# Mutating a nanobody against an HPt domain-containing protein

The target was an HPt domain-containing protein from Eubacteriales, possibly a single domain of it: MDREQMEKLAAAGINAVDAMERFMGSDALYKKYMEMFVQDRTYFDLCRAVSTGDWRQAQDASHTLKGICGNLSMTVLYKLFSSQVTLLREGRSDEAAALMPQIDDAYAKAVQAAVQMRTW

The starting binder was a 120-residue nanobody: EVQLLESGGGLVQPGGSLRLSCAASGFTDDTDIMSWVRQAPGKGPEWVSAIMQKWGSTDYADSVKGRFTISRDNSKNTLYLQMNSLRAEDTAVYYCAKLFADDDGPFYYRGQGTLVTVSS

This is the structural model for those sequences.
């Protein structure tokens, strides 16, 4: 992975240097998991759960997304989902829902970067 | 704290088989990426195989495809590497590794390793 590619990932809230250290330099493995991230439906489950007030399902989806994003070095999303999980566990559902605009923006950027990786 | 303990290494002739085990203690999640990494004498670490259970993904380095199989037994919290058709170049210390993300932040864990020697 070259410097320009790493800068594009960084602009999308993704720490490519950290990911390469943890994946032992396997670009192919990281790209495969990034494609699986694009295919994963958990984000849409979160959005539906928040919009319908299903806070148990929102907590489950948010926790899953935290795990996925942490493993893929999506540091911006990881921090947002970590905060959301904490708020949901404490019953602070209005505050957890208030994070959704930031989450939606960060998620769109991460997906766009993952799709761009298909050409790398 | 998560602890990883590898076992099953030993001395084997070329063409032989070994099954490595990695007992994980502490919390594990189906979004965690678990992997095998090896380090041959005088060489840097080499990624061997990975499994991510949430997405049903198993992956292998080209050097071991068709010969090695990664698997996970959730009831025993144990990761396996079945190694068949072993070659002298497979001689290495084999480590179990885990990428982990929960409330305390993302972590990378590696055990102490188990030695595999393939020699006539």
């Amino acid at each position: 992975m070259d410097r320009e590619q790493m800068e594009k990932l960084a602009a999308a809230g993704i720490n490519a240097v950290d990911a390469m250290e943890r994946f032992m330099g396997s670009d192919a493995l990281y790209k495969k998991y990034m494609e699986m991230f694009v295919q994963d439906r958990t984000y849409f489950d979160l959005c539906r759960a928040v919009s319908t007030g299903d806070w148990r399902q929102a907590q489950d989806a948010s926790h899953t997304l935290k795990g996925i994003c942490g493993n893929l070095s999506m540091t911006v999303l990881y921090k947002l989902f970590s905060s959301q999980v904490t708020l949901l566990r404490e019953g602070r559902s209005d505050e957890a829902a208030a994070l959704m605009p930031q989450i939606d923006d960060a998620y769109a950027k991460a997906v766009q970067a993952a799709v761009q990786m298909r050409t790398w | 704290e998560v602890q990883l303990l590898e076992s099953g290494g030993g001395l084997v002739q070329p063409g032989g088989s070994l099954r490595l085990s990695c007992a994980a203690s502490g919390f594990t999640d189906d979004t965690d990426i678990m992997s095998w990494v090896r380090q041959a004498p005088g060489k840097g670490p080499e990624w061997v195989s990975a499994i991510m259970q949430k997405w049903g993904s198993t992956d292998y380095a080209d050097s071991v495809k068709g010969r090695f199989t990664i698997s996970r037994d959730n009831s025993k919290n144990t990761l396996y590497l079945q190694m068949n058709s072993l070659r002298a170049e497979d001689t290495a210390v084999y480590y179990c590794a885990k990428l982990f993300a929960d409330d305390d932040g993302p972590f990378y864990y590696r055990g102490q390793g188990t030695l595999v020697t393939v020699s006539s």

The site was largely helical. Nonpolar target residues, including F23, M24, L29, M36 and I68, lay among polar ones such as R22, K32, D40 and N71. All three binder CDR loops met this surface, along with framework residues V37, P45 and W47. Numbering runs sequentially along each chain, and all mutations were in the binder.

The structures were modeled, so every effect on binding should be read as a prediction.

## 1. L99E and D102S

In CDR3, L99 rested against target R22 and F23, while D102 made a backbone hydrogen bond to target Y78. Predicted binding was weaker for this variant. S102 preserved the bond, and E99 formed a salt bridge with R22 but lost F23. The bridge may not have repaid the cost of partly burying a charge.

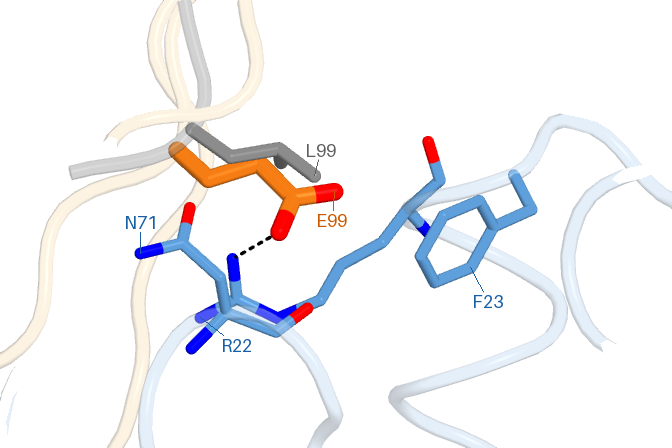
L99E is shown with the old side chain gray, the new one orange, and target R22, F23 and N71 blue. Dashes in these pictures mark polar contacts in a single prediction; the text counts only contacts that most of the models share.

## 2. M52L and L99Y

M52 in CDR2 touched target Y33, and L99 touched target R22 and F23. The calculation disfavored the pair. L52 still reached Y33, while Y99 exchanged F23 for a hydrogen bond to the R22 backbone. Either change in shape could have been responsible.

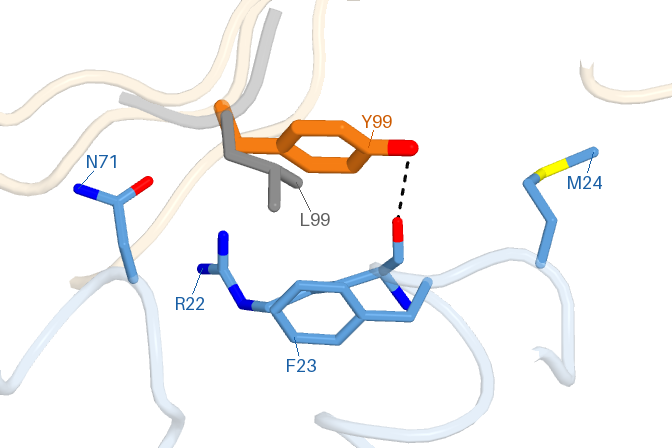
L99Y is shown beside target R22, F23 and M24.

## 3. I33Q and P106W

I33 in CDR1 nestled against target F23, Y33 and N71, whereas P106 in CDR3 only grazed target R22 and G70. The variant was far inferior by the score. W106 reached target D18, G70, T75 and Y78, but Q33 retained only a backbone hydrogen bond to N71, and binder T31 and L99 also lost packing. The central losses apparently outweighed the added surface.

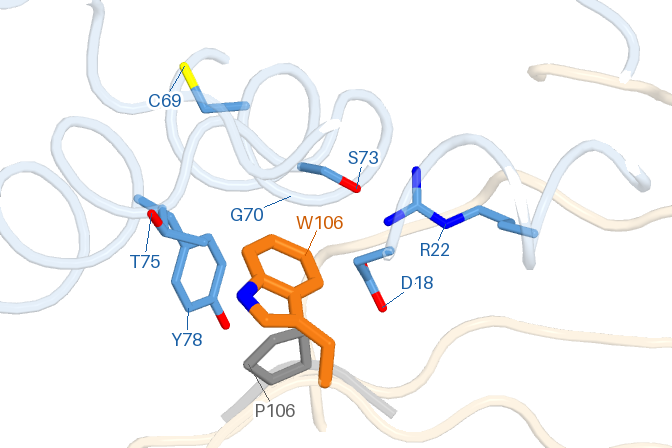
P106W is shown near target D18, G70, T75 and Y78, with the old binder laid onto the new pose.

## 4. S57N and L99Y

S57 in CDR2 hydrogen-bonded to target K32 and touched M36; binder L99 lay on target R22 and F23. Predicted binding was essentially unchanged, and the starting design remained the parent sequence. N57 traded the K32 bond for contact with target Y33, and Y99 again lost F23. Tyrosine was therefore either tolerable here or offset by S57N.

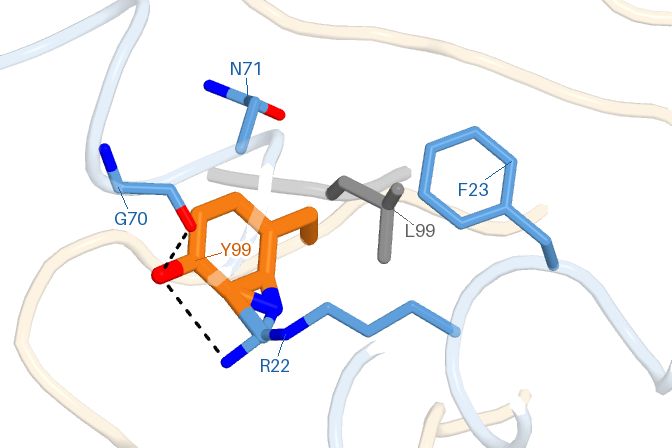
L99Y is shown with target R22, F23, G70 and N71.

## 5. K54Y and F107T

K54 in CDR2 only brushed target T42 and T64, and F107 in CDR3 had no lasting contact. The pair was computed to be favorable and entered the parent sequence. Y54 hydrogen-bonded to T42 and lay against target T64 and I68, while T107 gained a backbone hydrogen bond to target R22. A ring tipped with a hydroxyl plausibly suited this partly polar patch, although either mutation could have contributed.

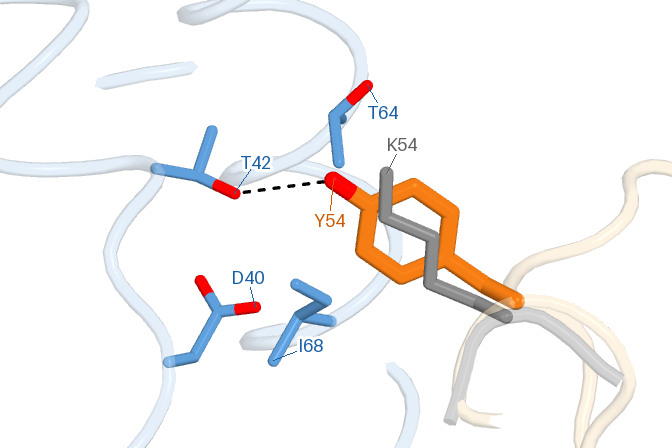
K54Y is shown beside target T42, T64 and I68.

## 6. Y54K

This reversion removed the tyrosine from target T42, T64 and I68 while keeping binder T107. It was expected to reduce affinity. Lysine reached only T64. The comparison isolated a benefit of Y54, probably arising from its broader packing and hydrogen bond.

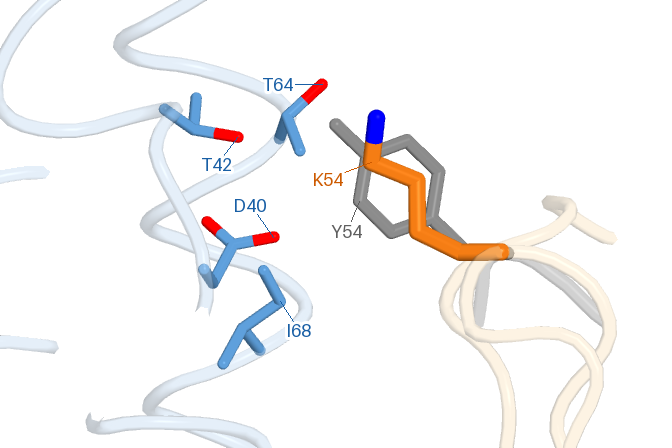
Y54K is shown beside target T42, T64 and I68.

## 7. D59G and P106H

D59 in CDR2 touched target L29 and formed a salt bridge with K32; binder P106 had no consistent partner. The calculation disfavored this variant. H106 hydrogen-bonded to target E21, but G59 scarcely reached L29. K32 lost both the bridge and its bond to binder S57, and a new backbone bond from binder T58 may have been a poor substitute.

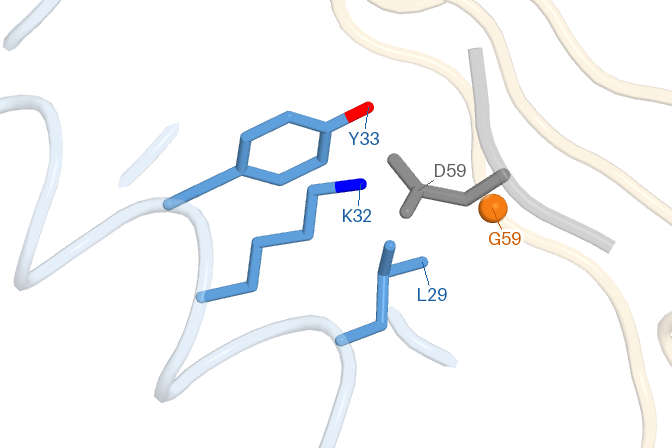
D59G is shown with target L29, K32 and Y33.

## 8. I33Q and D102R

I33 sat against target F23, Y33 and N71, while D102 now only skimmed target Y78. Predicted binding was much weaker. R102 remained marginal, and Q33 again kept just its backbone bond to N71. Binder T31, W55 and T107 also lost contacts. The resemblance to variant 3 pointed toward I33Q.

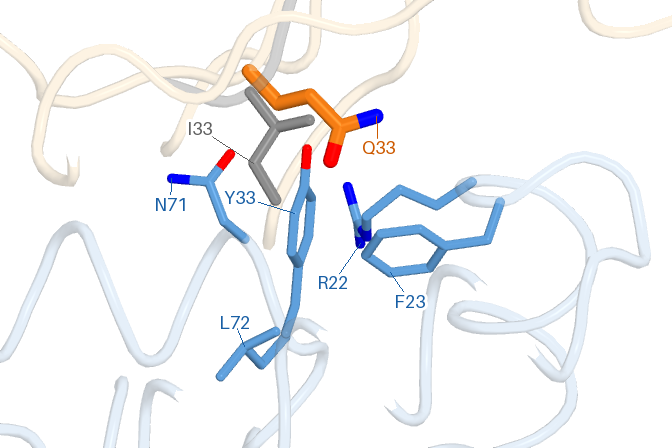
I33Q is shown among target F23, Y33 and N71.

## 9. I33Q

Here the isoleucine contacting target F23, Y33 and N71 was replaced alone. The mutation was computed to be strongly unfavorable. Q33 touched only F23, and binder T31 lost its hold on target G67, I68 and N71. I33Q was thus sufficient for a large loss, probably because a polar amide fitted this aromatic patch poorly.

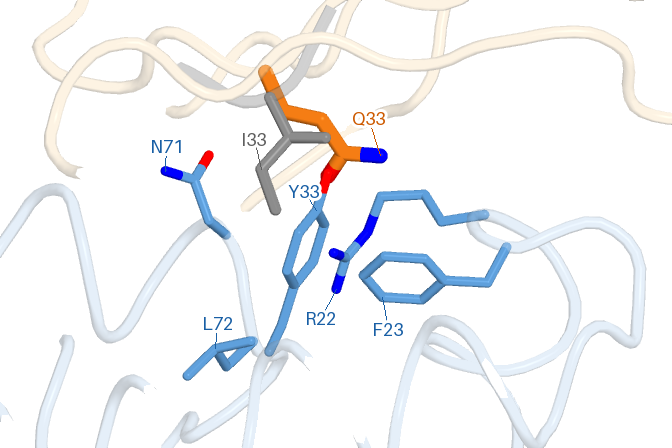
I33Q is shown with target F23, Y33, N71 and L72.

## 10. G56D

G56 in CDR2 made no sustained contact with the target. Predicted binding was stronger with aspartate, which joined the parent sequence. D56 also lacked a steady partner, although binder A50 now met target L29. An effect on loop shape was possible, but direct contacts did not explain the gain.

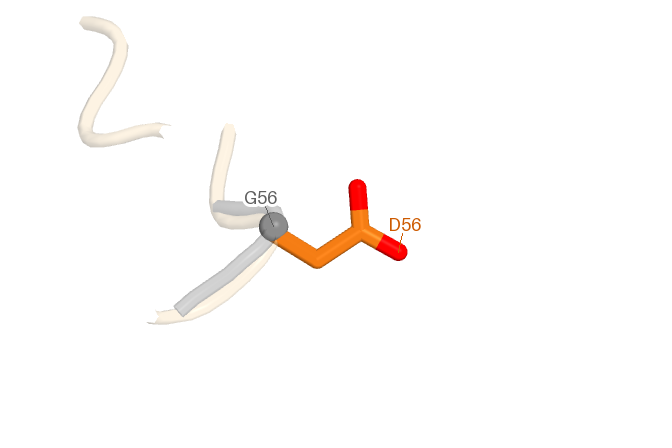
G56D is shown with no target residue near enough to draw.

## 11. A50V and S57G

A50 touched target L29, and S57 engaged target K32 and M36. The calculation strongly disfavored the pair. V50 added target M24, while G57 made only a backbone hydrogen bond to target Y33. Binder T31, I33 and Y54 all lost contacts, suggesting that valine's bulk or glycine's flexibility had shifted the interface.

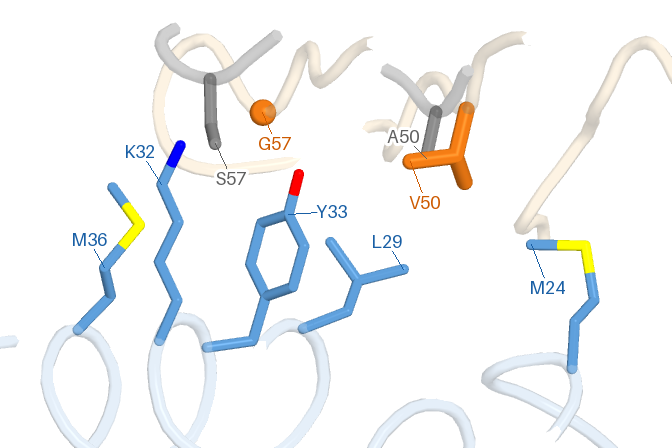
A50V and S57G are shown with target M24, L29, K32, Y33 and M36.

## 12. D29F and D104Y

D29 in CDR1 lightly touched target H63, and D104 in CDR3 had no regular partner. The variant was computed to be about neutral and was not retained. Binder T31 gained target T64, but neither new ring settled on the target, which may explain the lack of effect.

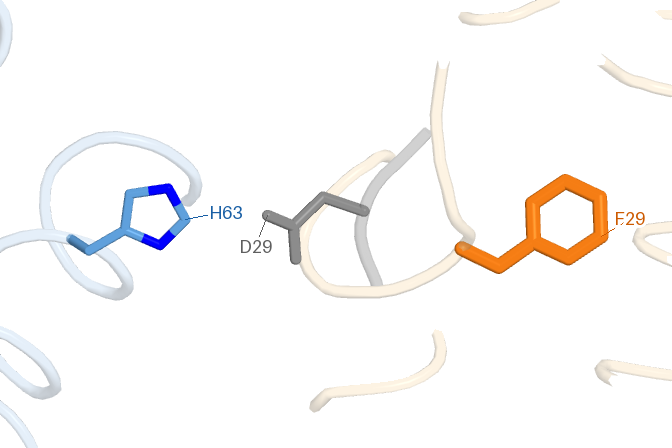
D29F is shown near target H63.

## 13. D29F and D102G

The two aspartates made only glancing contacts, with target H63 and Y78 respectively. This pair was expected to enhance affinity and passed into the parent sequence. Neither new residue held a contact, but binder D103 hydrogen-bonded to Y78, W47 bonded to target S26, and T31 met target T64. Comparison with variant 12 suggested that glycine let CDR3 rearrange, although D102G was never tested alone.

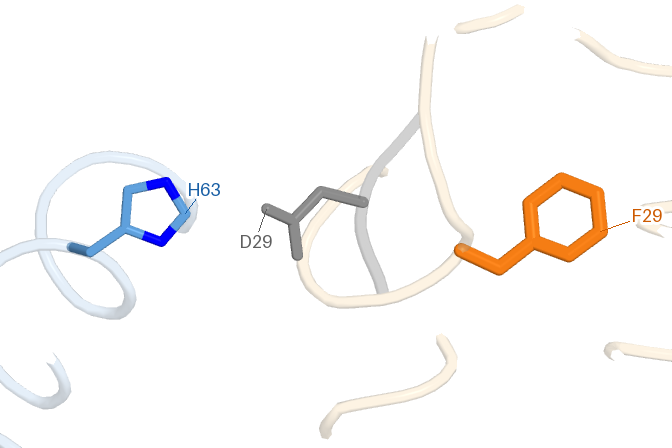
D29F is shown alongside target H63.

## 14. Y54D and Y108F

Y54 engaged target T42, T64 and I68, and Y108 in CDR3 rested on target M24. The variant was far inferior by the score. The binder could not be placed reliably, so its contacts were unknown. Substituting a short, charged side chain for the ring near I68 was a plausible cause, but Y108F could not be excluded.

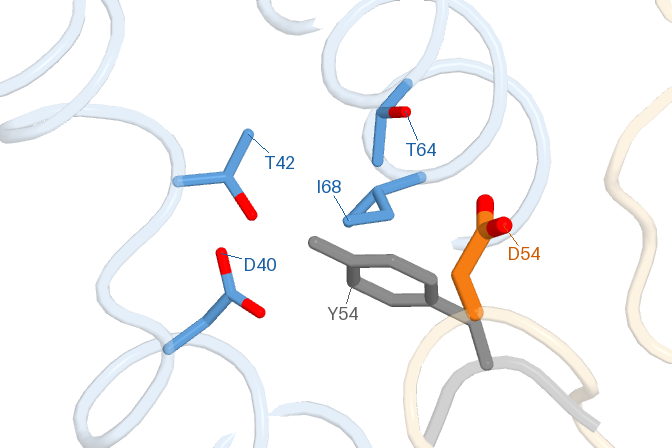
Y54D is shown with target D40, T42, T64 and I68.

## 15. I33L and S57M

I33 lay against target F23, Y33 and N71, and S57 against target M36. Predicted binding was far weaker. L33 kept the same partners, and M57 added target K32 and Y33. Contacts shifted elsewhere, with binder T31 losing target I68 and W47 losing its bond to target S26. Altered branching or added bulk may have strained the fit, though the contacts hardly explained so large a loss.

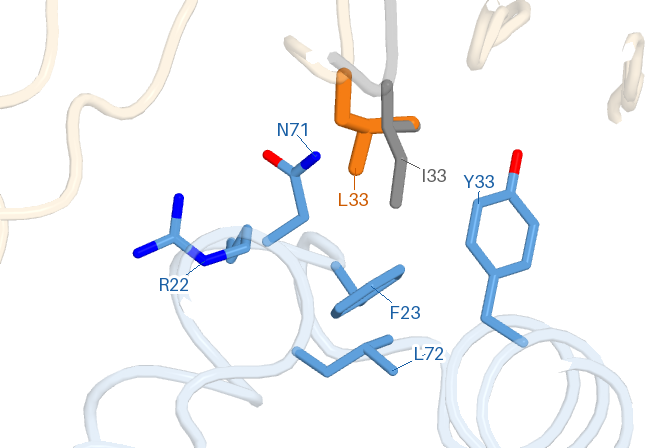
I33L is shown among target F23, Y33 and N71.

## 16. A50D

The small side chain of A50 touched target L29. Aspartate was expected to reduce affinity sharply, and no dependable binding arrangement emerged. Burying a carboxylate against leucine was the likely penalty.

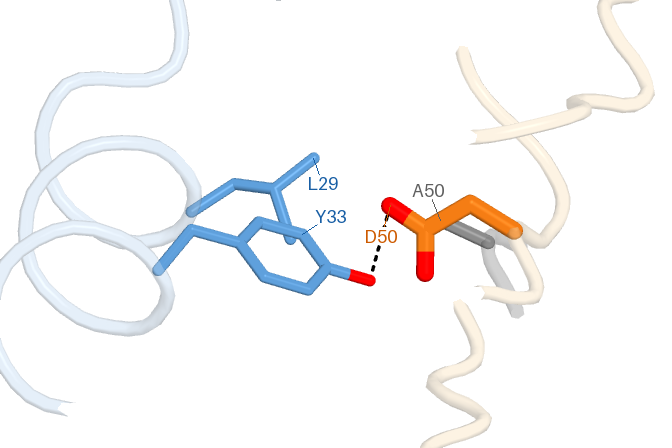
A50D is shown beside target L29 and Y33.

## The final design and the target's preferences

The best design, variant 13, carried D29F, K54Y, G56D, D102G and F107T, and its predicted binding was far stronger than at the start: EVQLLESGGGLVQPGGSLRLSCAASGFTFDTDIMSWVRQAPGKGPEWVSAIMQYWDSTDYADSVKGRFTISRDNSKNTLYLQMNSLRAEDTAVYYCAKLFAGDDGPTYYRGQGTLVTVSS

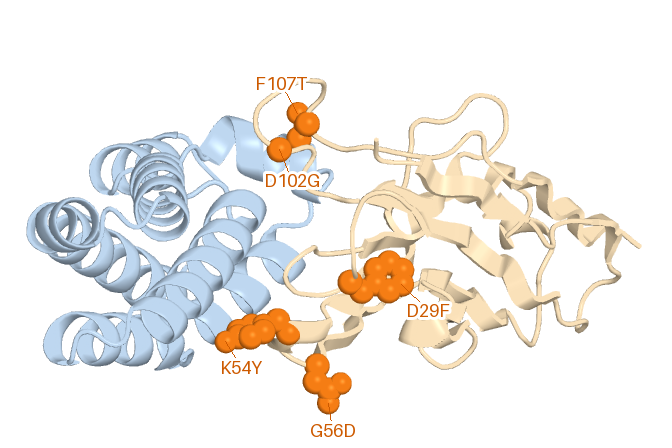
The final complex is shown with the target pale blue, the binder pale orange and the mutated side chains as orange spheres.

In this confidently modeled interface, binder T31 and I33 made backbone hydrogen bonds to target N71. W55, never mutated, spanned target Y33, M36, F37 and I68 and bonded to D40. Framework V37 and W47 covered target M24, S26 and L29, while CDR3 stretched from target E21 and R22 to Y78.

The predictions most clearly favored nonpolar isoleucine at binder position 33, tyrosine at 54 for both packing and hydrogen bonding, small uncharged alanine at 50, and aspartate at 56, apparently acting indirectly. Paired mutations gave more tentative support to a small polar residue at 57, an acid at 59 facing target K32, leucine at 99, glycine at 102 and threonine at 107. They argued against placing charges or polar amides on the nonpolar patches around target L29 and F23, and against adding contacts at the expense of central packing.